Student: The target is a glutaredoxin domain-containing protein from Flavobacteriaceae: MSQPFFKILLHMKYWSLLLFLLVAIHTSAQVQNTTVDSKKPSKIIVYGSDTCHFCIDTKAYLKAHNVAFVYYDVDVNLPKQNEMILKLTKAKIDVSQLSLPVIDKDGEVFTNSIDFEKFLEKIIQ

The starting design is a 64-residue minibinder: SNFLHYYYLLYIRKQYLEGKIGAQEALRQAEQLLERIEREGDPEEIRKARRMVRALREEVAALQ

Here is the predicted structure of the unmutated complex.
């Protein structure tokens, strides 16, 4: 009669090694993903106007998608208007041809465009 | 609706921030543009421009 007891012990030895390798892989992936997959919320700043229809719709869209954002009314908040203009200038966006709102998402500056639906989708990507 | 006059107010502000014009000259140009907006703008454009120029007047007054 063969000794299946020793074969079971060898399989348990390999299974233990496989489990250790799987744990090491998961641990390494979790460490690598801490900075990428920890999914810190995007920092979203909305520079808009209280009476701008696109700005109202943008805020409603972000709220409906449970996206955190900071909103500034640049019609009257001059320090924030300054910030917006300087960011647009650095991004080479012409303020005389822009359409509100202007978004700063994690340092990427972009504005409302001809395709408002694509603009909204870009904010929440 | 096209807010072309309103965006010219932002252009004046950019010139000021770039040091191309002083604060009083920027306000003078904004006041002149507001007079045009009050003649030609719709009620919403007029309200937005009046709010912004009031804020600009207060800022310039604070520099005095």
């Amino acid at each position: 009669m063969s000794q299946p007891f020793f074969k079971i012990l060898l399989h348990m030895k390999y299974w233990s090694l496989l489990l250790f390798l799987l744990v090491a892989i998961h641990t390494s992936a979790q460490v690598q993903n801490t900075t990428v997959d920890s999914k810190k919320p995007s920092k979203i700043i909305v520079y808009g106007s209280d009476t701008c229809h696109f700005c109202i719709d943008t805020k409603a869209y972000l709220k409906a998608h449970n996206v955190a954002f900071v909103y500034y009314d640049v019609d009257v908040n001059l320090p924030k208007q300054n910030e917006m203009i300087l960011k647009l200038t650095k991004a080479k966006i012409d303020v005389s041809q822009l359409s509100l709102p202007v978004i700063d998402k994690d340092g990427e500056v972009f504005t409302n465009s001809i395709d408002f639906e694509k603009f909204l989708e870009k904010i929440i990507q | 609706s096209n807010f072309l006059h309103y965006y010219y107010l932002l252009y004046i502000r950019k010139q000021y921030l770039e040091g191309k014009i002083g604060a009083q000259e920027a306000l003078r140009q904004a006041e002149q543009l507001l007079e045009r907006i009050e003649r030609e703008g719709d009620p919403e454009e007029i309200r937005k421009a009046r709010r912004m120029v009031r804020a600009l007047r207060e800022e310039v007054a604070a520099l005095q």

How does it sit?

Tutor: All structures and outcomes here are computed predictions, not laboratory measurements. The binder's first helix lays Tyr6, Tyr7, Leu10, Arg13, Lys14 and Leu17 across a target helix and nearby loops. Its third helix runs from Glu44, beside target Thr51, past the target's acidic Asp73 and Asp75, to Glu59 at target Leu78.

Student: What does K14Q do in the first helix?

Tutor: The modelled interface deteriorates sharply. Lys14 rests against target Ile85, Thr89 and Val95. Glutamine keeps these contacts and adds hydrogen bonds to Thr89 and the target backbone, but binder Arg51 loses its salt bridge to target Asp73, among other shifts. Extra hydrogen bonds need not mean a better fit.

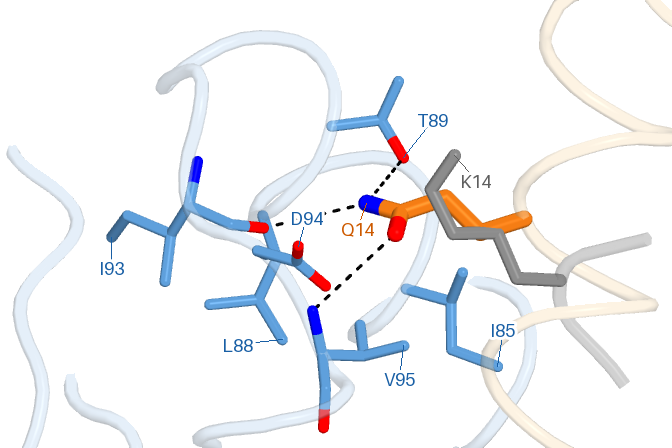
K14Q, with the old side chain gray, the new one orange, and target residues including Ile85, Thr89 and Val95 blue. In every panel, a dashed line is a polar contact in that particular model; the description keeps to bonds found in a majority of the models.

Student: And K14R?

Tutor: Again the modelled interface deteriorates greatly, and the binder has no reliable placement. Arginine keeps the charge, so lysine's slimmer shape may be what suits this largely nonpolar patch.

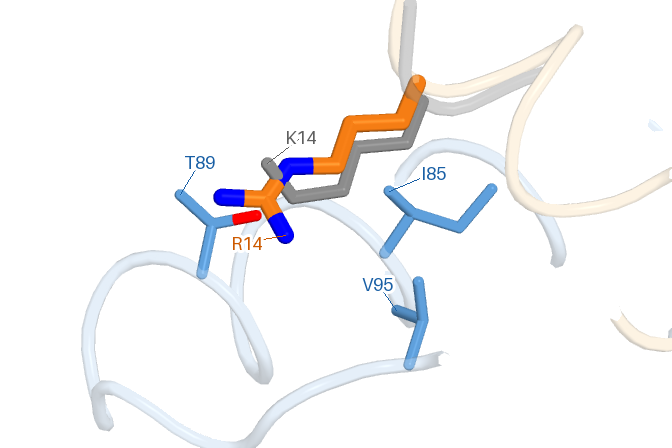
K14R beside target Ile85, Thr89 and Val95.

Student: What about L17M, a turn further along?

Tutor: It makes the modelled interface much worse. Leu17 lies against target Asn82 and Ile85. The new pose is uncertain, but flexible methionine may fit there less snugly than branched leucine.

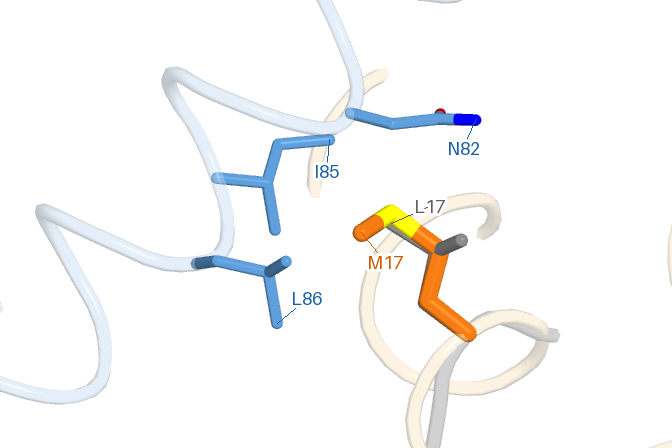
L17M near target Asn82, Ile85 and Leu86.

Student: How do L56V and E59R fare in the third helix?

Tutor: The modelled interface deteriorates badly, leaving no dependable pose. Both original residues touch target Leu78. Valine shortens one and arginine reverses the other's charge, so either could be responsible.

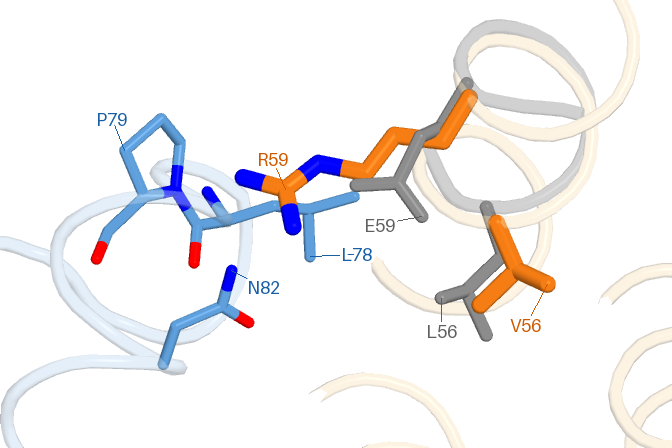
L56V and E59R laid onto the parent's pose, near target Leu78, Pro79 and Asn82.

Student: And Y6H with R13Q?

Tutor: This pair also brings a large deterioration in the model. In the parent, Tyr6 hydrogen-bonds to target Asp75, and Arg13 to target Asn82. Shorter replacements may not reach, though their positions are unclear and their effects inseparable.

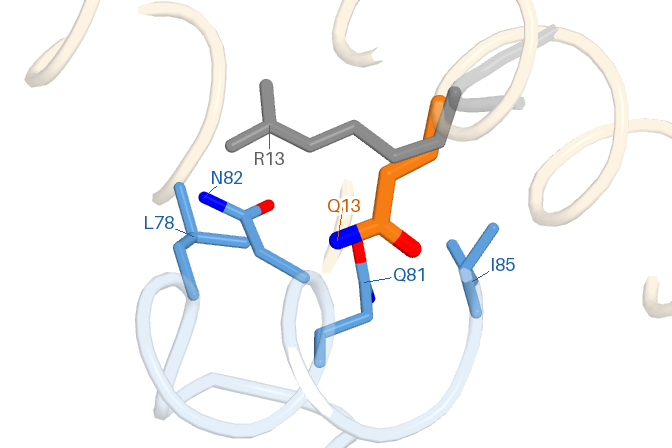
R13Q laid onto the parent's pose, near target Gln81, Asn82 and Ile85.

Student: What happens with E44N?

Tutor: The modelled interface improves, and this design becomes the parent. Asn44 keeps the hydrogen bond to target Thr51 without glutamate's packing. Binder Tyr7 gains contact with target Leu100, while binder Lys48 loses its bonds to target Ser49 and Asp75. Removing a negative charge near an acidic surface might help here.

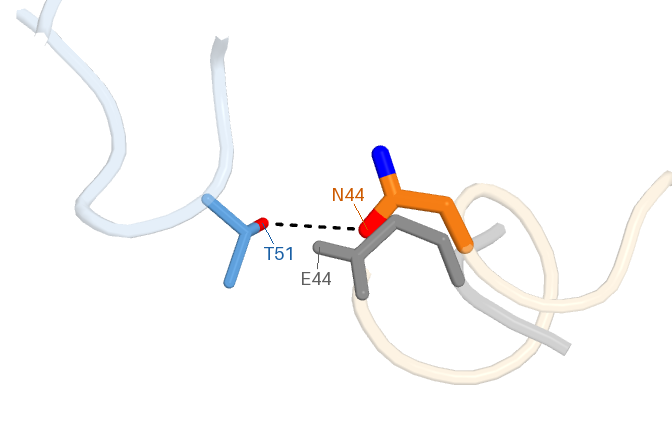
E44N beside target Thr51.

Student: What does Y7F do to that parent?

Tutor: The modelled interface is about the same, so Tyr7 stays. Phenylalanine touches target Ser96 instead of Leu98 and Leu100, and binder Lys14 leaves target Val95. The hydroxyl seems dispensable in this setting.

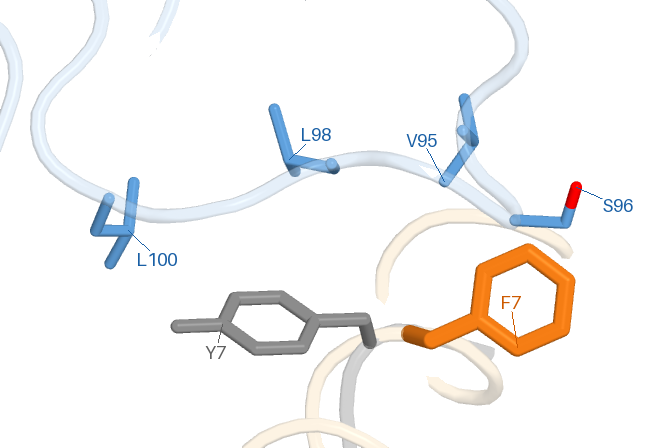
Y7F among target Ser96, Leu98 and Leu100.

Student: And K14Y?

Tutor: The modelled interface deteriorates steeply, with no trustworthy pose. A rigid ring may fit poorly where lysine's flexible chain lies across target Ile85, Thr89 and Val95.

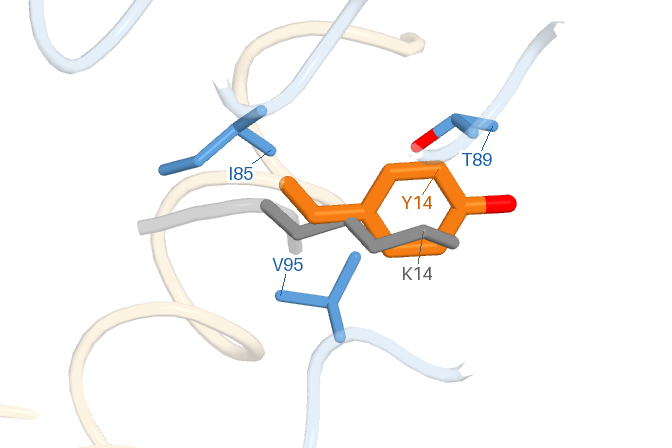
K14Y near target Ile85, Thr89 and Val95.

Student: How about R47L with E59K?

Tutor: Together they leave the modelled interface far worse. The parent's Arg47 touches target Thr51, and its Glu59 touches target Leu78. The new contacts are uncertain, and neither change can be singled out.

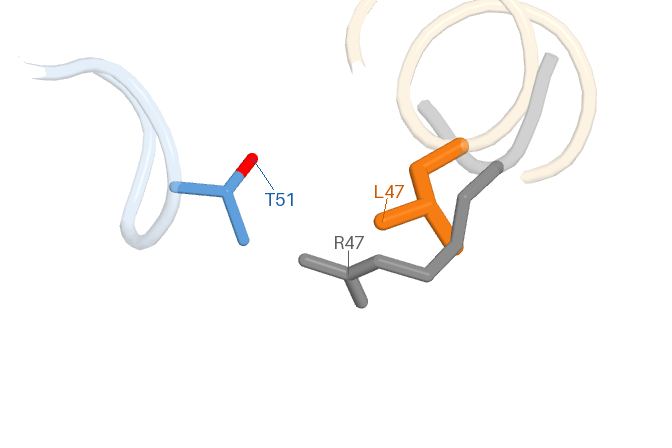
R47L laid onto the parent's pose beside target Thr51.

Student: What does R13T do?

Tutor: The modelled interface deteriorates markedly, and the binder finds no settled position. Arg13 both hydrogen-bonds to target Asn82 and leans on Ile85. Threonine is probably too short to do both, and it is less suited to a helix.

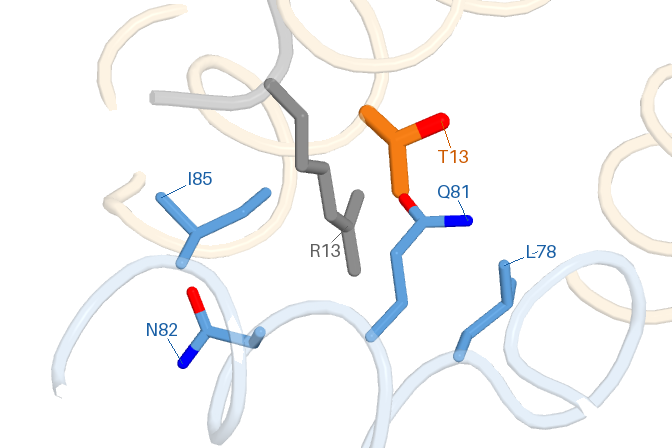
R13T near target Gln81, Asn82 and Ile85.

Student: And L17Y with R47N?

Tutor: That design's modelled interface is much poorer, and its pose is doubtful. Tyrosine may crowd target Asn82 and Ile85, while asparagine may fall short of target Thr51, but the pair does not separate these possibilities.

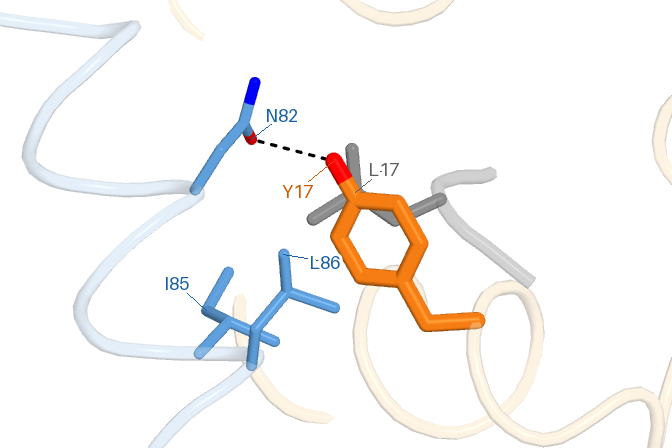
L17Y beside target Asn82, Ile85 and Leu86.

Student: What comes of Y6R?

Tutor: The modelled interface deteriorates heavily. Arginine might be expected to pair with target Asp75, but it touches target Leu100 instead, giving up tyrosine's hydrogen bond and packing at Asp75. Binder Asn44 also loses its bond to target Thr51. The ring probably helps hold the hydrogen-bond donor in place.

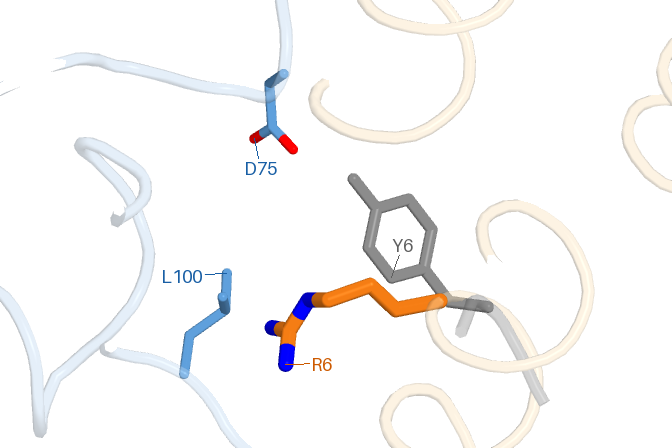
Y6R with target Asp75 and Leu100.

Student: And E59M?

Tutor: It causes a large decline in the modelled interface, with no clear placement. Methionine would seem a natural neighbour for target Leu78, so Glu59's contact there doesn't explain the result.

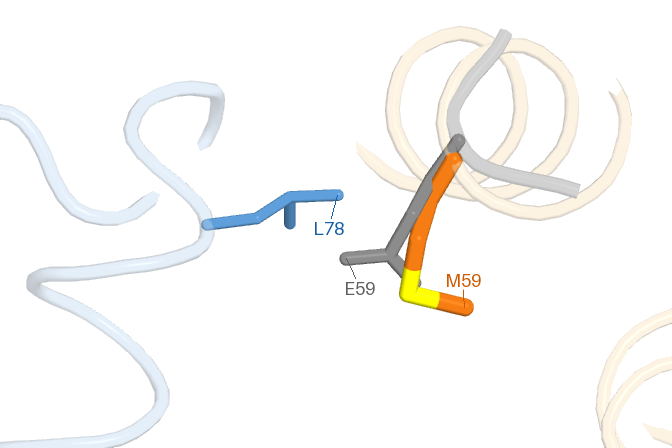
E59M laid onto the parent's pose beside target Leu78.

Student: How does Y7I with R47N fare?

Tutor: The modelled interface deteriorates severely. Ile7 keeps contact with target Leu98 but loses Leu100, and Asn47 has no lasting hold on the target. Binder Asn44 and Arg51 also lose their bonds to target Thr51 and Asp75, respectively. Either smaller side chain could be unsettling the fit.

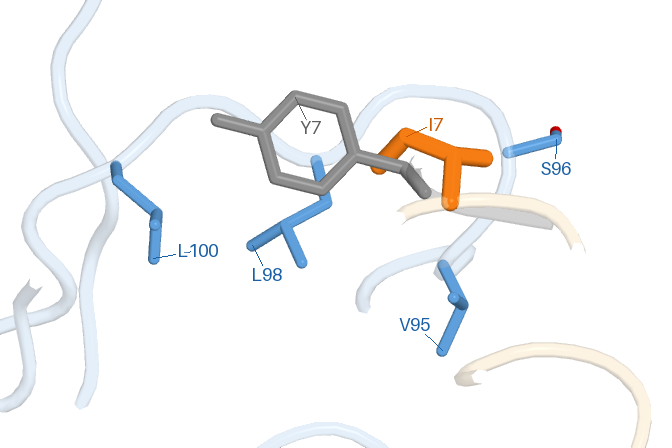
Y7I among target Ser96, Leu98 and Leu100.

Student: What about L4R with R47Q?

Tutor: The modelled interface improves, and both changes carry forward. Binder position 4, in a loop, makes no consistent target contact before or after, and Gln47 only grazes target Thr51, where arginine packed. Binder Lys48 regains its bonds to target Ser49 and Asp75. The benefit may be indirect, and neither change can take sole credit.

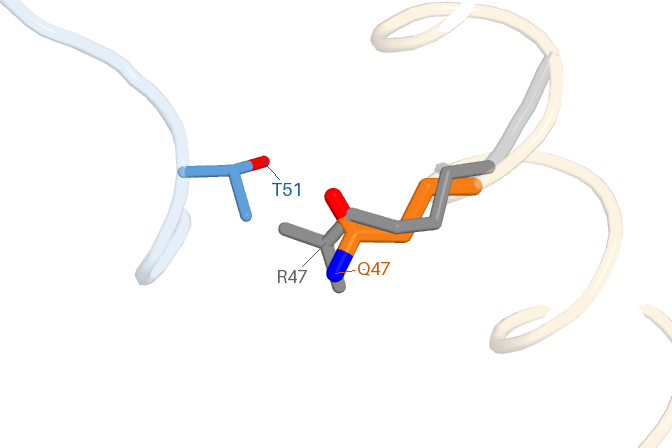
R47Q beside target Thr51.

Student: And L10N?

Tutor: Here the modelled interface deteriorates strongly, and the pose becomes unreliable. Leu10 sits against target Gln81, in the middle of the first helix's contact face. A shorter, polar side chain probably packs less well and costs more to bury.

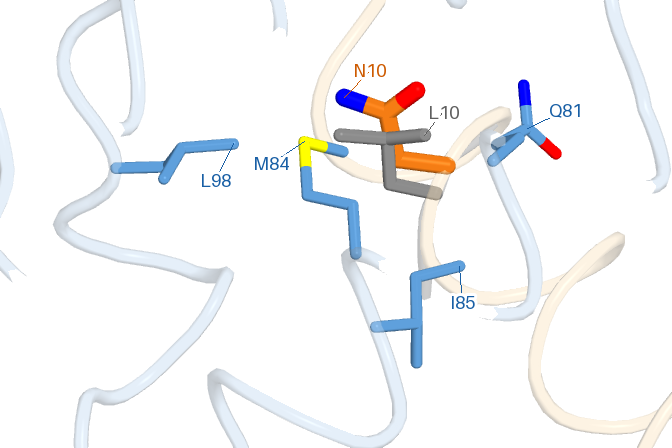
L10N laid onto the parent's pose, near target Gln81, Met84, Ile85 and Leu98.

Student: What does K48A do?

Tutor: It improves the modelled interface and joins the parent. Alanine gives up the hydrogen bond to target Ser49 and the salt bridge to Asp75, merely brushing that surface. Meanwhile binder Ser1 reaches target Phe54, and binder Phe3 meets target Ser49 and Cys52. The small side chain may leave room for the binder's opening loop to settle.

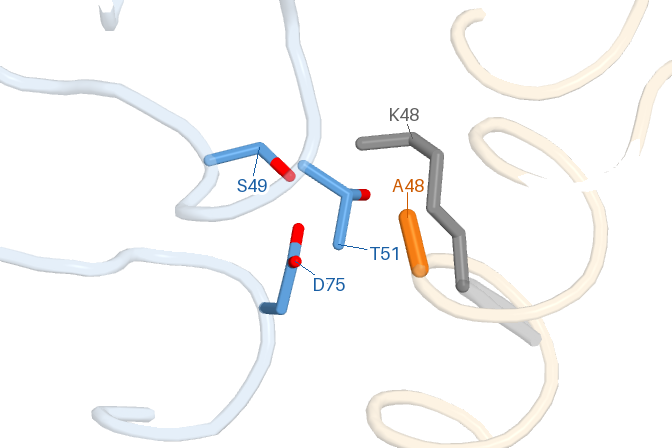
K48A near target Ser49, Thr51 and Asp75.

Student: And A48T with R51G?

Tutor: The modelled interface deteriorates drastically, with no convincing pose. The parent's Arg51 forms salt bridges with target Asp50, Asp73 and Asp75. Glycine cannot make them and tends to loosen helices, though threonine's added bulk could also contribute.

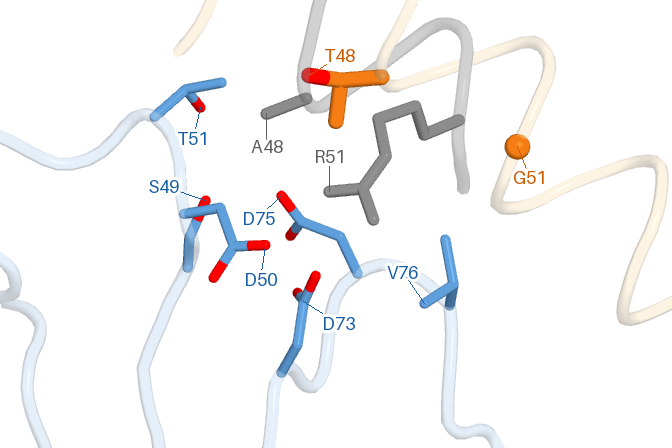
A48T and R51G near target Ser49, Asp50, Asp73 and Asp75.

Student: How about N44E with M52Q?

Tutor: The modelled interface is essentially unchanged, so the parent stays. Glu44 hydrogen-bonds to target Thr51 and His53, as Asn44 now does. Gln52 still touches target Asp75 and trades methionine's packing against target Gln81 for a hydrogen bond, while the binder's opening loop loses some contact. Any cost of glutamate at 44 apparently depends on its surroundings or is offset here.

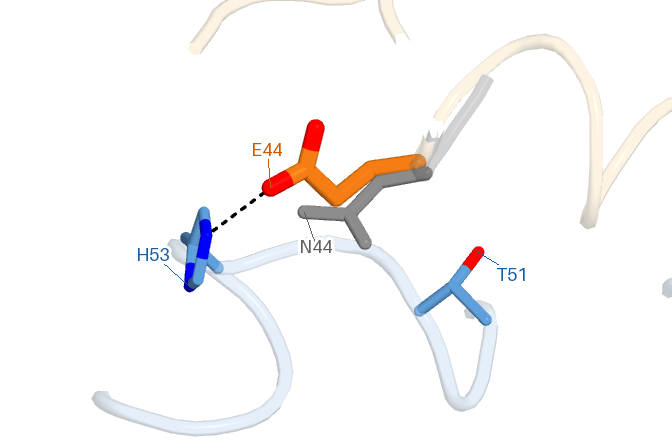
N44E beside target Thr51 and His53.

Student: Which design comes out best overall?

Tutor: The one carrying L4R, E44N, R47Q and K48A, whose modelled interface is confidently placed and far better than the starting design's: SNFRHYYYLLYIRKQYLEGKIGAQEALRQAEQLLERIEREGDPNEIQAARRMVRALREEVAALQ

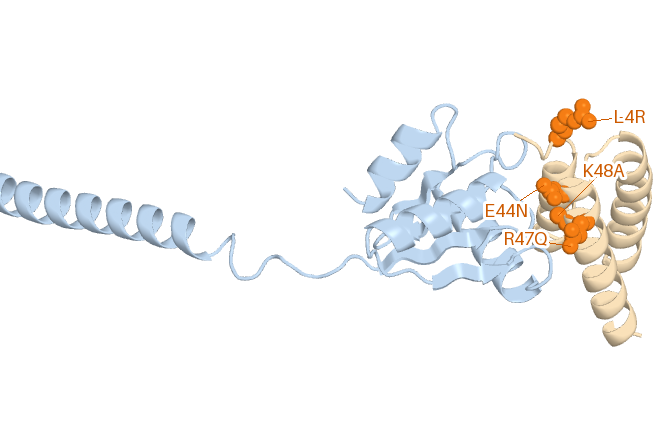
The final complex, with the target pale blue, the binder pale orange, and side chains that differ from the start as orange spheres.

Student: So what does this target want from a binder?

Tutor: On the binder's first helix, the predictions favor Tyr6 bonding to target Asp75, an aromatic ring at 7, and leucines at 10 and 17 against the target helix. They also favor long Arg13 reaching target Asn82, and slender Lys14 across target Ile85, Thr89 and Val95.

On the third helix, they favor polar side chains at 44 and 47 near target Thr51, and small alanine at 48. The best design also keeps Arg51 facing the target's aspartates, Met52 by target Gln81, and Ala55, Leu56 and Glu59 around target Leu78, though of these only Glu59 is changed on its own.

They disfavor glutamine, arginine or tyrosine at 14, arginine at 6, asparagine at 10, threonine at 13, and methionine at 17 or 59. Throughout, the fit of a side chain appears to count for more than an extra hydrogen bond or a well-placed charge.